The binder covers a surface of a bifunctional nuclease family protein from the Terrabacteria group, where helices and loops present a mix of nonpolar side chains, charges and exposed backbone. It is a 72-residue minibinder that meets this surface mainly through its second helix. All structures and effects on binding described here are computed, not measured, and may be mistaken.

Target sequence: MISSVKSNIFEVTGESVLMLYGSHLTGAPTSTLLVLSETPLGDAALEALEKSAVSLEFGTAPLAQVVVETAEGKLGAEDVRTIVEGLDPVALVACDAFAAEALSAAYRTPVTLDADNRLMGRTAAIFQDFEGMMNTPADKQRAWALLKKLR

Starting binder: MKYLDEFEEEILEQLPEQKKNKARFYFSQAKSKVEKEGKKDVSKEEAKKLAREVLEKLGSPYLYFFEPLLDR

Co-folded model of the target and the binder:
Amino acid sequence: MISSVKSNIFEVTGESVLMLYGSHLTGAPTSTLLVLSETPLGDAALEALEKSAVSLEFGTAPLAQVVVETAEGKLGAEDVRTIVEGLDPVALVACDAFAAEALSAAYRTPVTLDADNRLMGRTAAIFQDFEGMMNTPADKQRAWALLKKLR
Amino acid sequence: MKYLDEFEEEILEQLPEQKKNKARFYFSQAKSKVEKEGKKDVSKEEAKKLAREVLEKLGSPYLYFFEPLLDR
């Protein structure tokens, strides 16, 4: 009775966000790492992020993805804040300057590209162009070095 | 880590599914911190402190809800 009721109450917020913003979101409310990009990420970038997250002990199926602009529209600052707080990830990744600006606006905090940042107690790895960094081993190593700081 | 593992197990059992992986991550961080100090275990009092830190990261309602468990 008591534990069952409280467990159900605690689970509602993440599912509500996934329902409300479904065209912008993929992943489960159990995800630990939230990845933001202006448009959908390619398979290589997603694979690299998932492998990195598993290696950093973010758990199985660790990613939820936020696509800031879809055919349905562009997420505003308040939408981004609601999504992040509702999914409550342990860490964030912004894969491009548009996603970085979306986070900056959502938390009214300047962000530094190609660096780790802190946003309301969460570590954020913020990239100017994460997908572009997948093209060479040197850039992949730089991306990995930044992702390691999420743990 | 006897007490820290016991606190983790009891807390995870009662957490919503959405929060379990996040709690696992935070407990993993706490254990890594202990291991970097060269320790295999911590006192019950230190384990309580570490578990409180995890609960604070999950949110204040969780700290309030689980505090009696840490004090038993």
């Amino acid at each position: 009775m008591i534990s069952s009721v409280k467990s159900n109450i605690f689970e509602v917020t993440g599912e509500s966000v996934l329902m409300l913003y479904g065209s912008h979101l993929t992943g489960a409310p159990t995800s630990t790492l939230l990845v933001l990009s202006e448009t959908p990420l390619g398979d290589a970038a997603l694979e690299a992020l998932e492998k990195s997250a598993v290696s950093l002990e973010f758990g199985t199926a660790p990613l939820a993805q936020v696509v800031v602009e879809t055919a349905e529209g562009k997420l505003g600052a308040e939408d981004v804040r609601t999504i992040v707080e509702g999914l409550d990830p342990v860490a964030l990744v912004a894969c491009d300057a548009f996603a970085a600006e979306a986070l900056s606006a959502a938390y009214r905090t300047p962000v530094t590209l190609d660096a780790d940042n802190r946003l309301m107690g969460r570590t954020a790895a913020i990239f100017q162009d994460f997908e572009g960094m997948m093209n060479t081993p040197a850039d992949k190593q730089r991306a990995w070095a930044l992702l390691k700081k999420l743990r | 880590m006897k007490y820290l593992d016991e606190f983790e197990e009891e807390i995870l059992e009662q957490l919503p599914e959405q929060k379990k992986n996040k709690a696992r991550f935070y407990f993993s961080q706490a254990k890594s911190k202990v291991e970097k100090e060269g320790k295999k275990d911590v006192s019950k009092e230190e384990a309580k402190k570490l578990a409180r830190e995890v609960l604070e990261k999950l949110g204040s309602p969780y700290l309030y809800f689980f505090e009696p468990l840490l004090d038993r």

Each mutant changes the binder and is compared with the current lead, initially the starting design.

With Lys19 to Arg and Lys22 to Glu, the binder is expected to bind far less tightly. In the lead, Lys19 forms a salt bridge with target Asp88, while Lys22 donates hydrogen bonds to the backbone of target Pro29, Ser31 and Leu87. The mutant has no reliable placement. Arginine keeps its positive charge, so the likelier cause is glutamate, which cannot donate those bonds and would sit near Asp88.

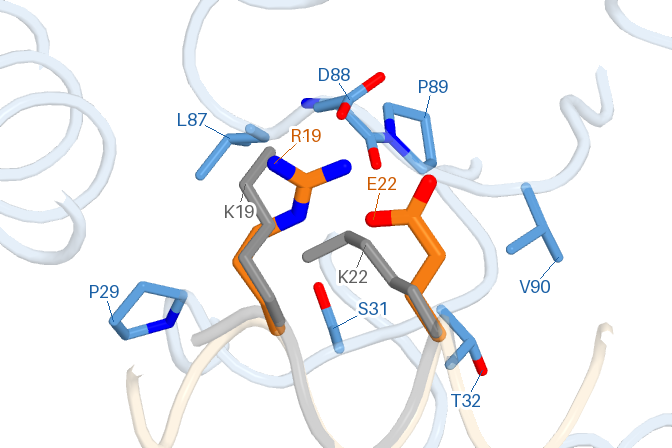
Lys19 to Arg and Lys22 to Glu, overlaid on the earlier pose near target Pro29, Leu87 and Asp88, with old side chains gray, new ones orange and target residues blue. The close-ups each come from a single predicted structure, whose polar contacts are dashed; the discussion ignores those that don't recur across predictions.

After Glu17 to Phe and Gln18 to Arg, the predicted affinity is lower. Position 17 trades a backbone hydrogen bond to target Glu11 for contact with target Thr30. Arg18 pairs with Glu11 but loses glutamine's bonds to the backbone of target Gly14 and Gly86. The new salt bridge apparently does not compensate.

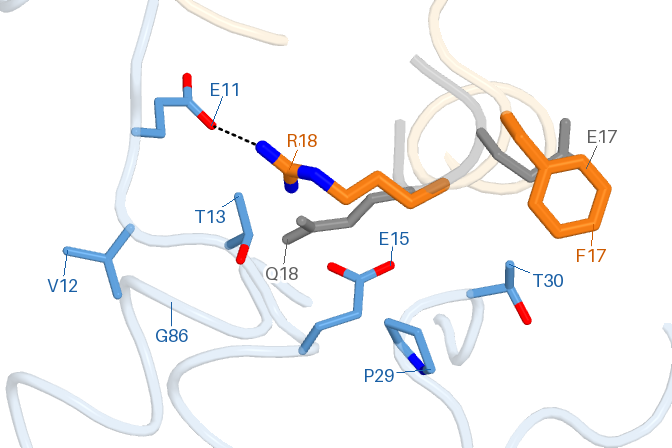
Glu17 to Phe and Gln18 to Arg beside target Glu11, Pro29 and Thr30.

For binding to the target, Leu15 to Glu with Phe25 to Met is predicted to be very harmful. Leu15, in a loop, has no lasting target contact, whereas Phe25 rests against target Phe58, Val90 and Arg151. No dependable pose emerges, perhaps because flexible methionine replaces the flat ring poorly.

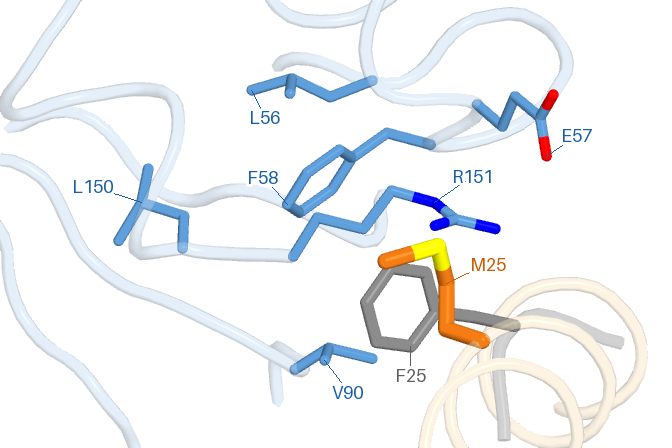
Phe25 to Met near target Phe58, Val90 and Arg151.

The Leu15 to Gln and Phe25 to Leu mutations severely compromise predicted affinity. The complex is again unresolved. Leucine is nonpolar, so this patch may need phenylalanine's particular shape, although losing Leu15 could also unsettle the binder's fold.

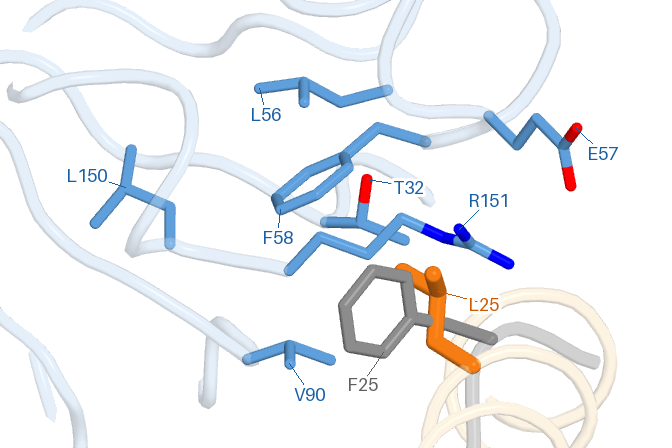
Phe25 to Leu near target Phe58, Val90 and Arg151.

Were the binder to take on Ser28 to Glu and Tyr62 to Phe, the expected result would be a loss of binding strength. Ser28 hydrogen-bonds to target Glu57 and Arg151, and Tyr62, in the fourth helix, touches target Phe10. The mutant's position is uncertain, but repulsion between Glu28 and target Glu57 is a plausible cause.

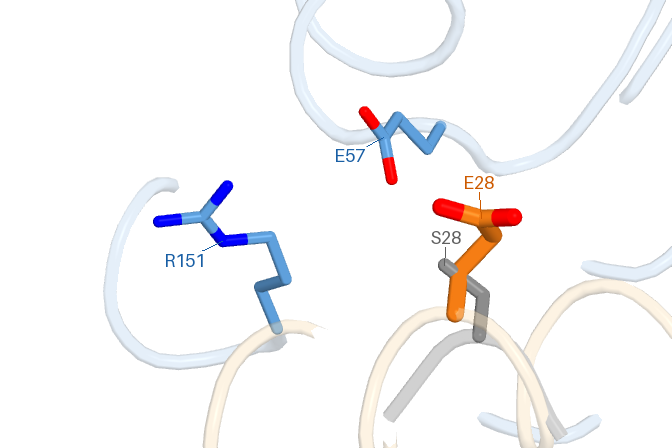
Ser28 to Glu beside target Glu57 and Arg151.

With Asn21 to Pro and Tyr62 to Phe, the binder is expected to bind more tightly. Pro21 lies against target Thr30, where asparagine bonded to the backbone, and Phe62 still meets target Phe10. Binder Lys22 shifts a backbone bond from target Ser31 to Asp88. Proline may steady the helix's opening turns, though neither change is isolated. The result also points to Glu28 as the previous mutant's problem. This mutant becomes the current lead.

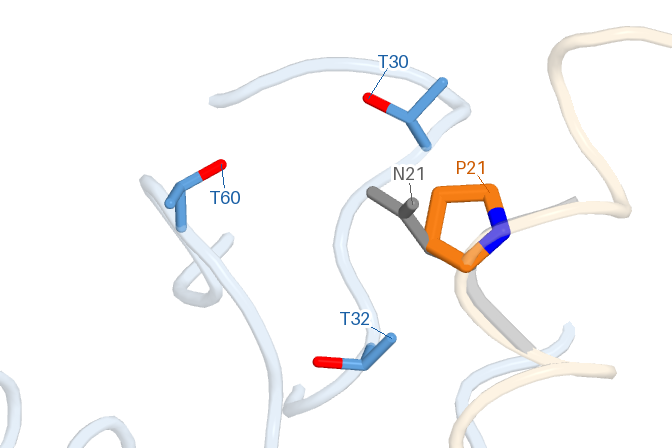
Asn21 to Pro beside target Thr30 and Thr32.

After Gln18 to Arg and Ser28 to Asp, the modelled affinity is much lower. In the lead, Gln18 touches target Val12 and Pro29, and Ser28 retains its hydrogen bonds. The mutant cannot be placed with confidence. Both Arg18 and an acid near target Glu57 have appeared in earlier setbacks, and either may contribute.

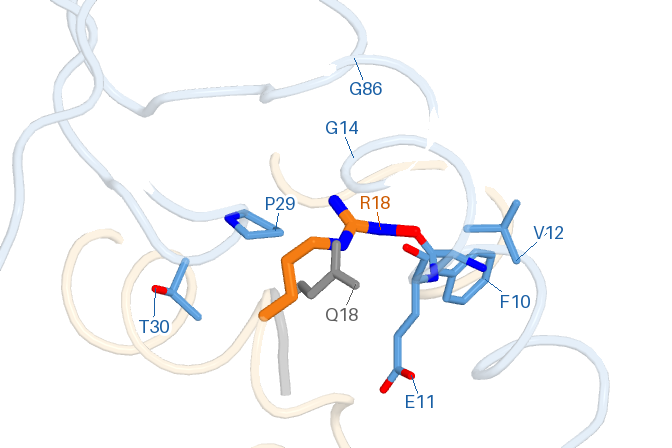
Gln18 to Arg near target Glu11, Val12 and Pro29.

For binding, Lys22 to Asp with Phe25 to Gln is predicted to be highly damaging. One change puts an acid beside target Asp88, and the other offers a polar amide to target Phe58 and Val90. Either could explain why no credible pose remains.

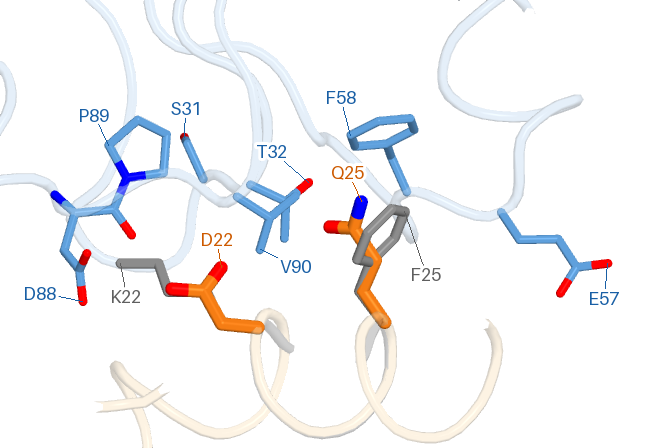
Lys22 to Asp and Phe25 to Gln, overlaid on the earlier pose near target Phe58, Asp88 and Val90.

The Ser28 to Gln and Leu58 to Arg mutations leave predicted affinity about the same. Neutral Gln28 keeps a hydrogen bond to target Glu57, suggesting that charge matters more than size here. Arg58, in the third helix, turns a glancing contact with target Asp88 into a salt bridge, and binder Gln18 regains its bond to target Gly86. However, bonds to target Arg151 and the Asp88 backbone disappear, and the lead stands.

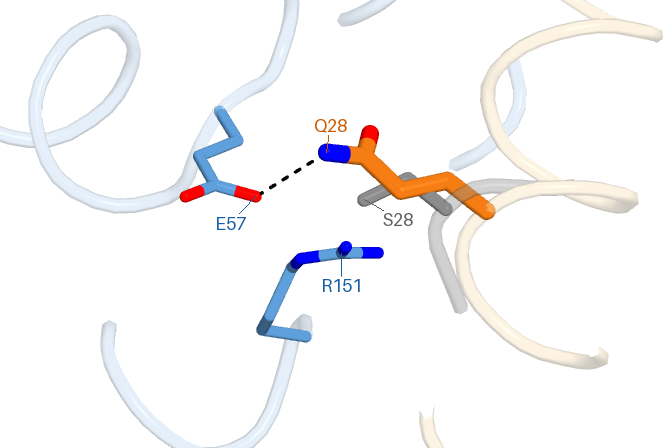
Ser28 to Gln beside target Glu57 and Arg151.

Were the binder to take on Pro16 to Ala and Glu17 to Ser, little change in binding would be expected. Ala16 gives up proline's contact with target Phe10, Ser17 only brushes target Thr30 as glutamate did, and binder Gln18 again reaches the target Gly86 backbone. Neither replaced side chain appears essential.

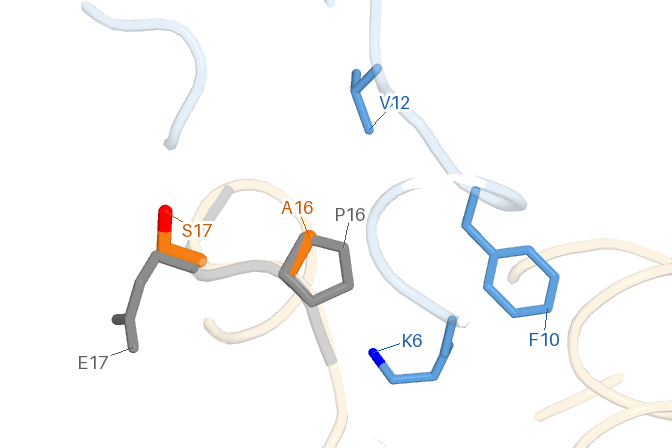
Pro16 to Ala and Glu17 to Ser near target Lys6, Phe10 and Val12.

With Gln18 to Met and Gln29 to Glu, the binder is expected to bind far more weakly, and its pose is unresolved. Methionine may be too long for the space by target Val12 and Pro29. Gln29 merely grazes target Leu150 and Arg151, so the contacts do not settle the cause.

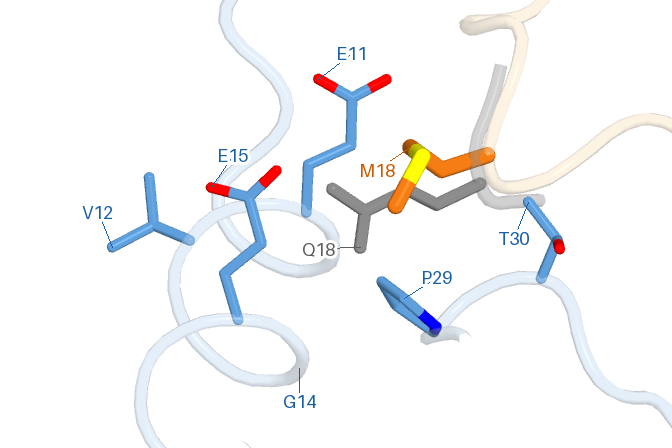
Gln18 to Met near target Val12, Pro29 and Thr30.

After Pro16 to Phe and Glu17 to Asn, the computed affinity is essentially unchanged. Phe16 touches target Glu11 as well as Phe10, while Asn17 skims target Glu11 and Thr30. This edge of the interface seems to accept varied side chains without rewarding them.

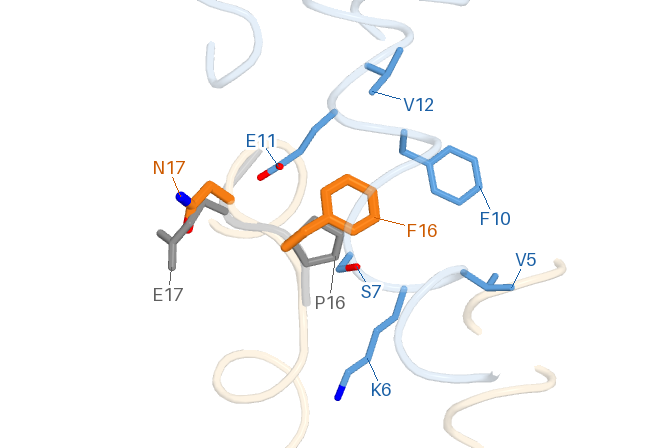
Pro16 to Phe and Glu17 to Asn near target Ser7, Phe10 and Glu11.

For binding, Gln18 to Val with Ser32 to Tyr is predicted to be beneficial. The pose shifts, and Val18 nestles among target Phe10, Glu11, Pro29 and Thr30, where glutamine met Val12 and Pro29. Tyr32 leans against target Arg151 in place of serine's hydrogen bond, and binder Ser28 loses its bond to target Glu57 and its backbone bond to Arg151. Closer packing probably outweighs these losses, though the credit cannot be divided. This mutant becomes the current lead.

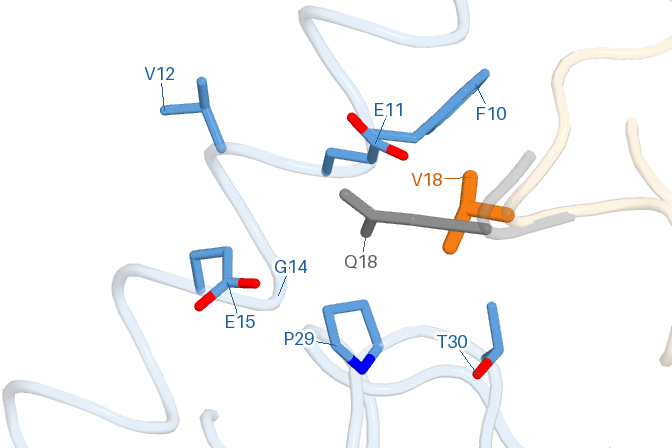
Gln18 to Val among target Phe10, Glu11, Pro29 and Thr30.

The Val18 to Ile and Phe25 to Tyr mutations sharply reduce predicted affinity, leaving no trustworthy pose. Both enlarge a side chain only slightly. The extra carbon may crowd the space by target Pro29, or the hydroxyl may sit badly against target Phe58 and Val90.

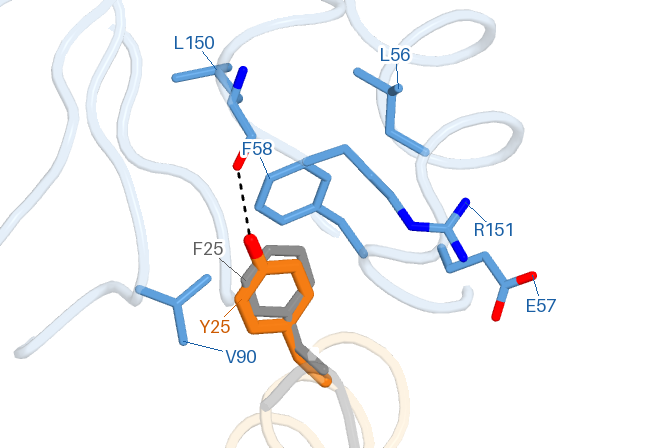
Phe25 to Tyr near target Phe58 and Val90.

Were the binder to take on Val54 to Ala and Asp71 to Asn, the predicted result would be improved binding. These positions, in the third and fourth helices, make no consistent target contact before or after, so the contacts do not explain the gain. Both changes are carried forward.

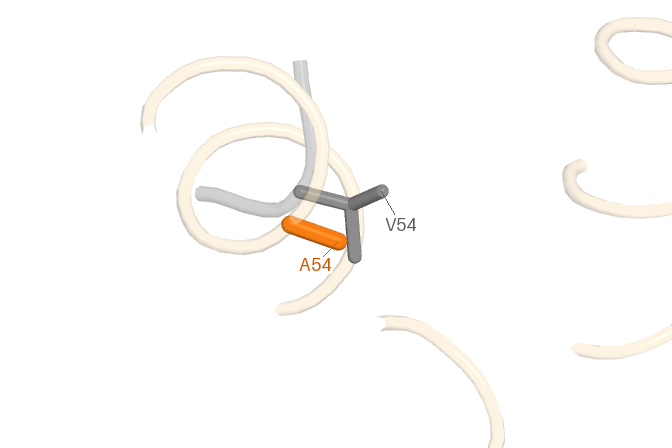
Val54 to Ala, with no target residue close enough to show.

With Lys19 to Met and Phe62 to Tyr, the binder is expected to bind less tightly. Both positions keep their contact with target Phe10, but methionine cannot form the salt bridge to target Asp88. That loss is the likeliest cause, although the restored hydroxyl may contribute.

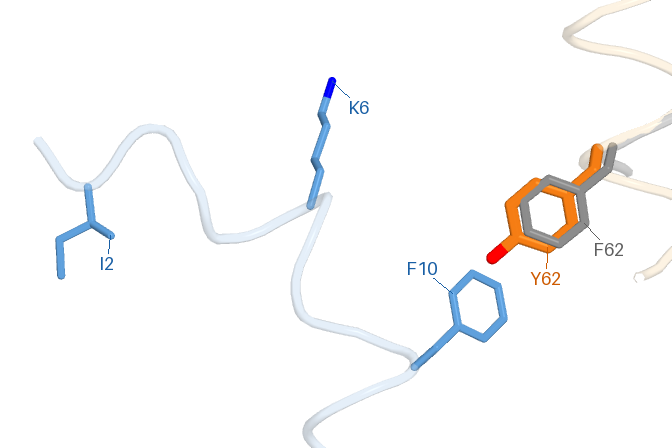
Phe62 to Tyr near target Ile2, Lys6 and Phe10.

After Pro61 to Leu and Phe65 to Leu, the predicted affinity is about the same. These fourth-helix positions previously had no stable contact, and now Leu61 reaches target Lys6 and Leu65 reaches target Ile2. The added contacts may be too peripheral to matter, and the lead is retained.

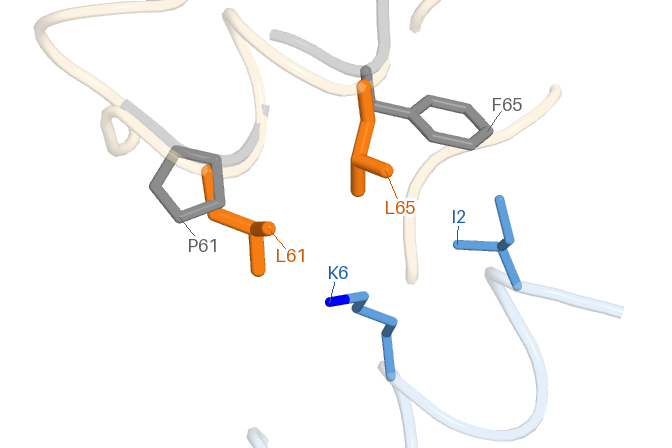
Pro61 to Leu and Phe65 to Leu beside target Lys6 and Ile2.

For binding, Lys22 to Asp with Phe62 to Leu is predicted to be very harmful, and the binder loses its defined placement. Aspartate cannot reproduce lysine's bonds to the backbone of target Pro29, Leu87 and Asp88, a probable cause shared by every mutant with an acid here. Removing the ring beside target Phe10 may add to the loss.

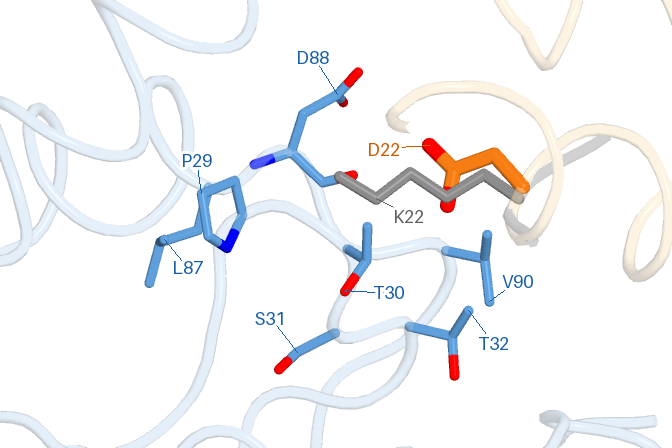
Lys22 to Asp, overlaid on the earlier pose near target Pro29, Leu87 and Asp88.

The best design carries Gln18 to Val, Asn21 to Pro, Ser32 to Tyr, Val54 to Ala, Tyr62 to Phe and Asp71 to Asn. It is predicted to bind far better than the starting design, with a confidently modelled interface.

Final binder: MKYLDEFEEEILEQLPEVKKPKARFYFSQAKYKVEKEGKKDVSKEEAKKLAREALEKLGSPFLYFFEPLLNR

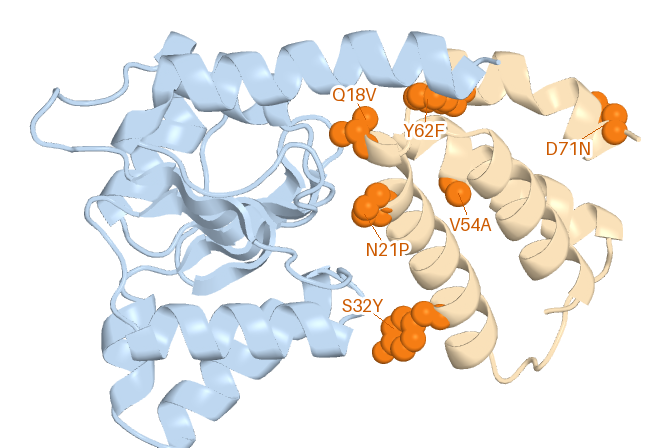
The final complex, with the target pale blue, the binder pale orange and side chains that differ from the start shown as orange spheres.

Because the changes come in pairs, preferences at single positions are inferences. The predictions favor a binder anchored by Lys22, which bonds to the target's loop backbone, Lys19, which pairs with target Asp88, and Phe25, which covers target Phe58 and Val90, with Tyr26 alongside on Val90. Around these, they favor compact nonpolar side chains at binder positions 18 and 21, valine and proline, against target Pro29 and Thr30. Aromatic rings suit position 32, beside target Arg151, and position 62, beside target Phe10. Positions 16, 17, 61 and 65 appear tolerant. The predictions argue against acids at 22 or 28, longer side chains than valine at 18, loss of the positive charge at 19, and any of the replacements tried for Phe25.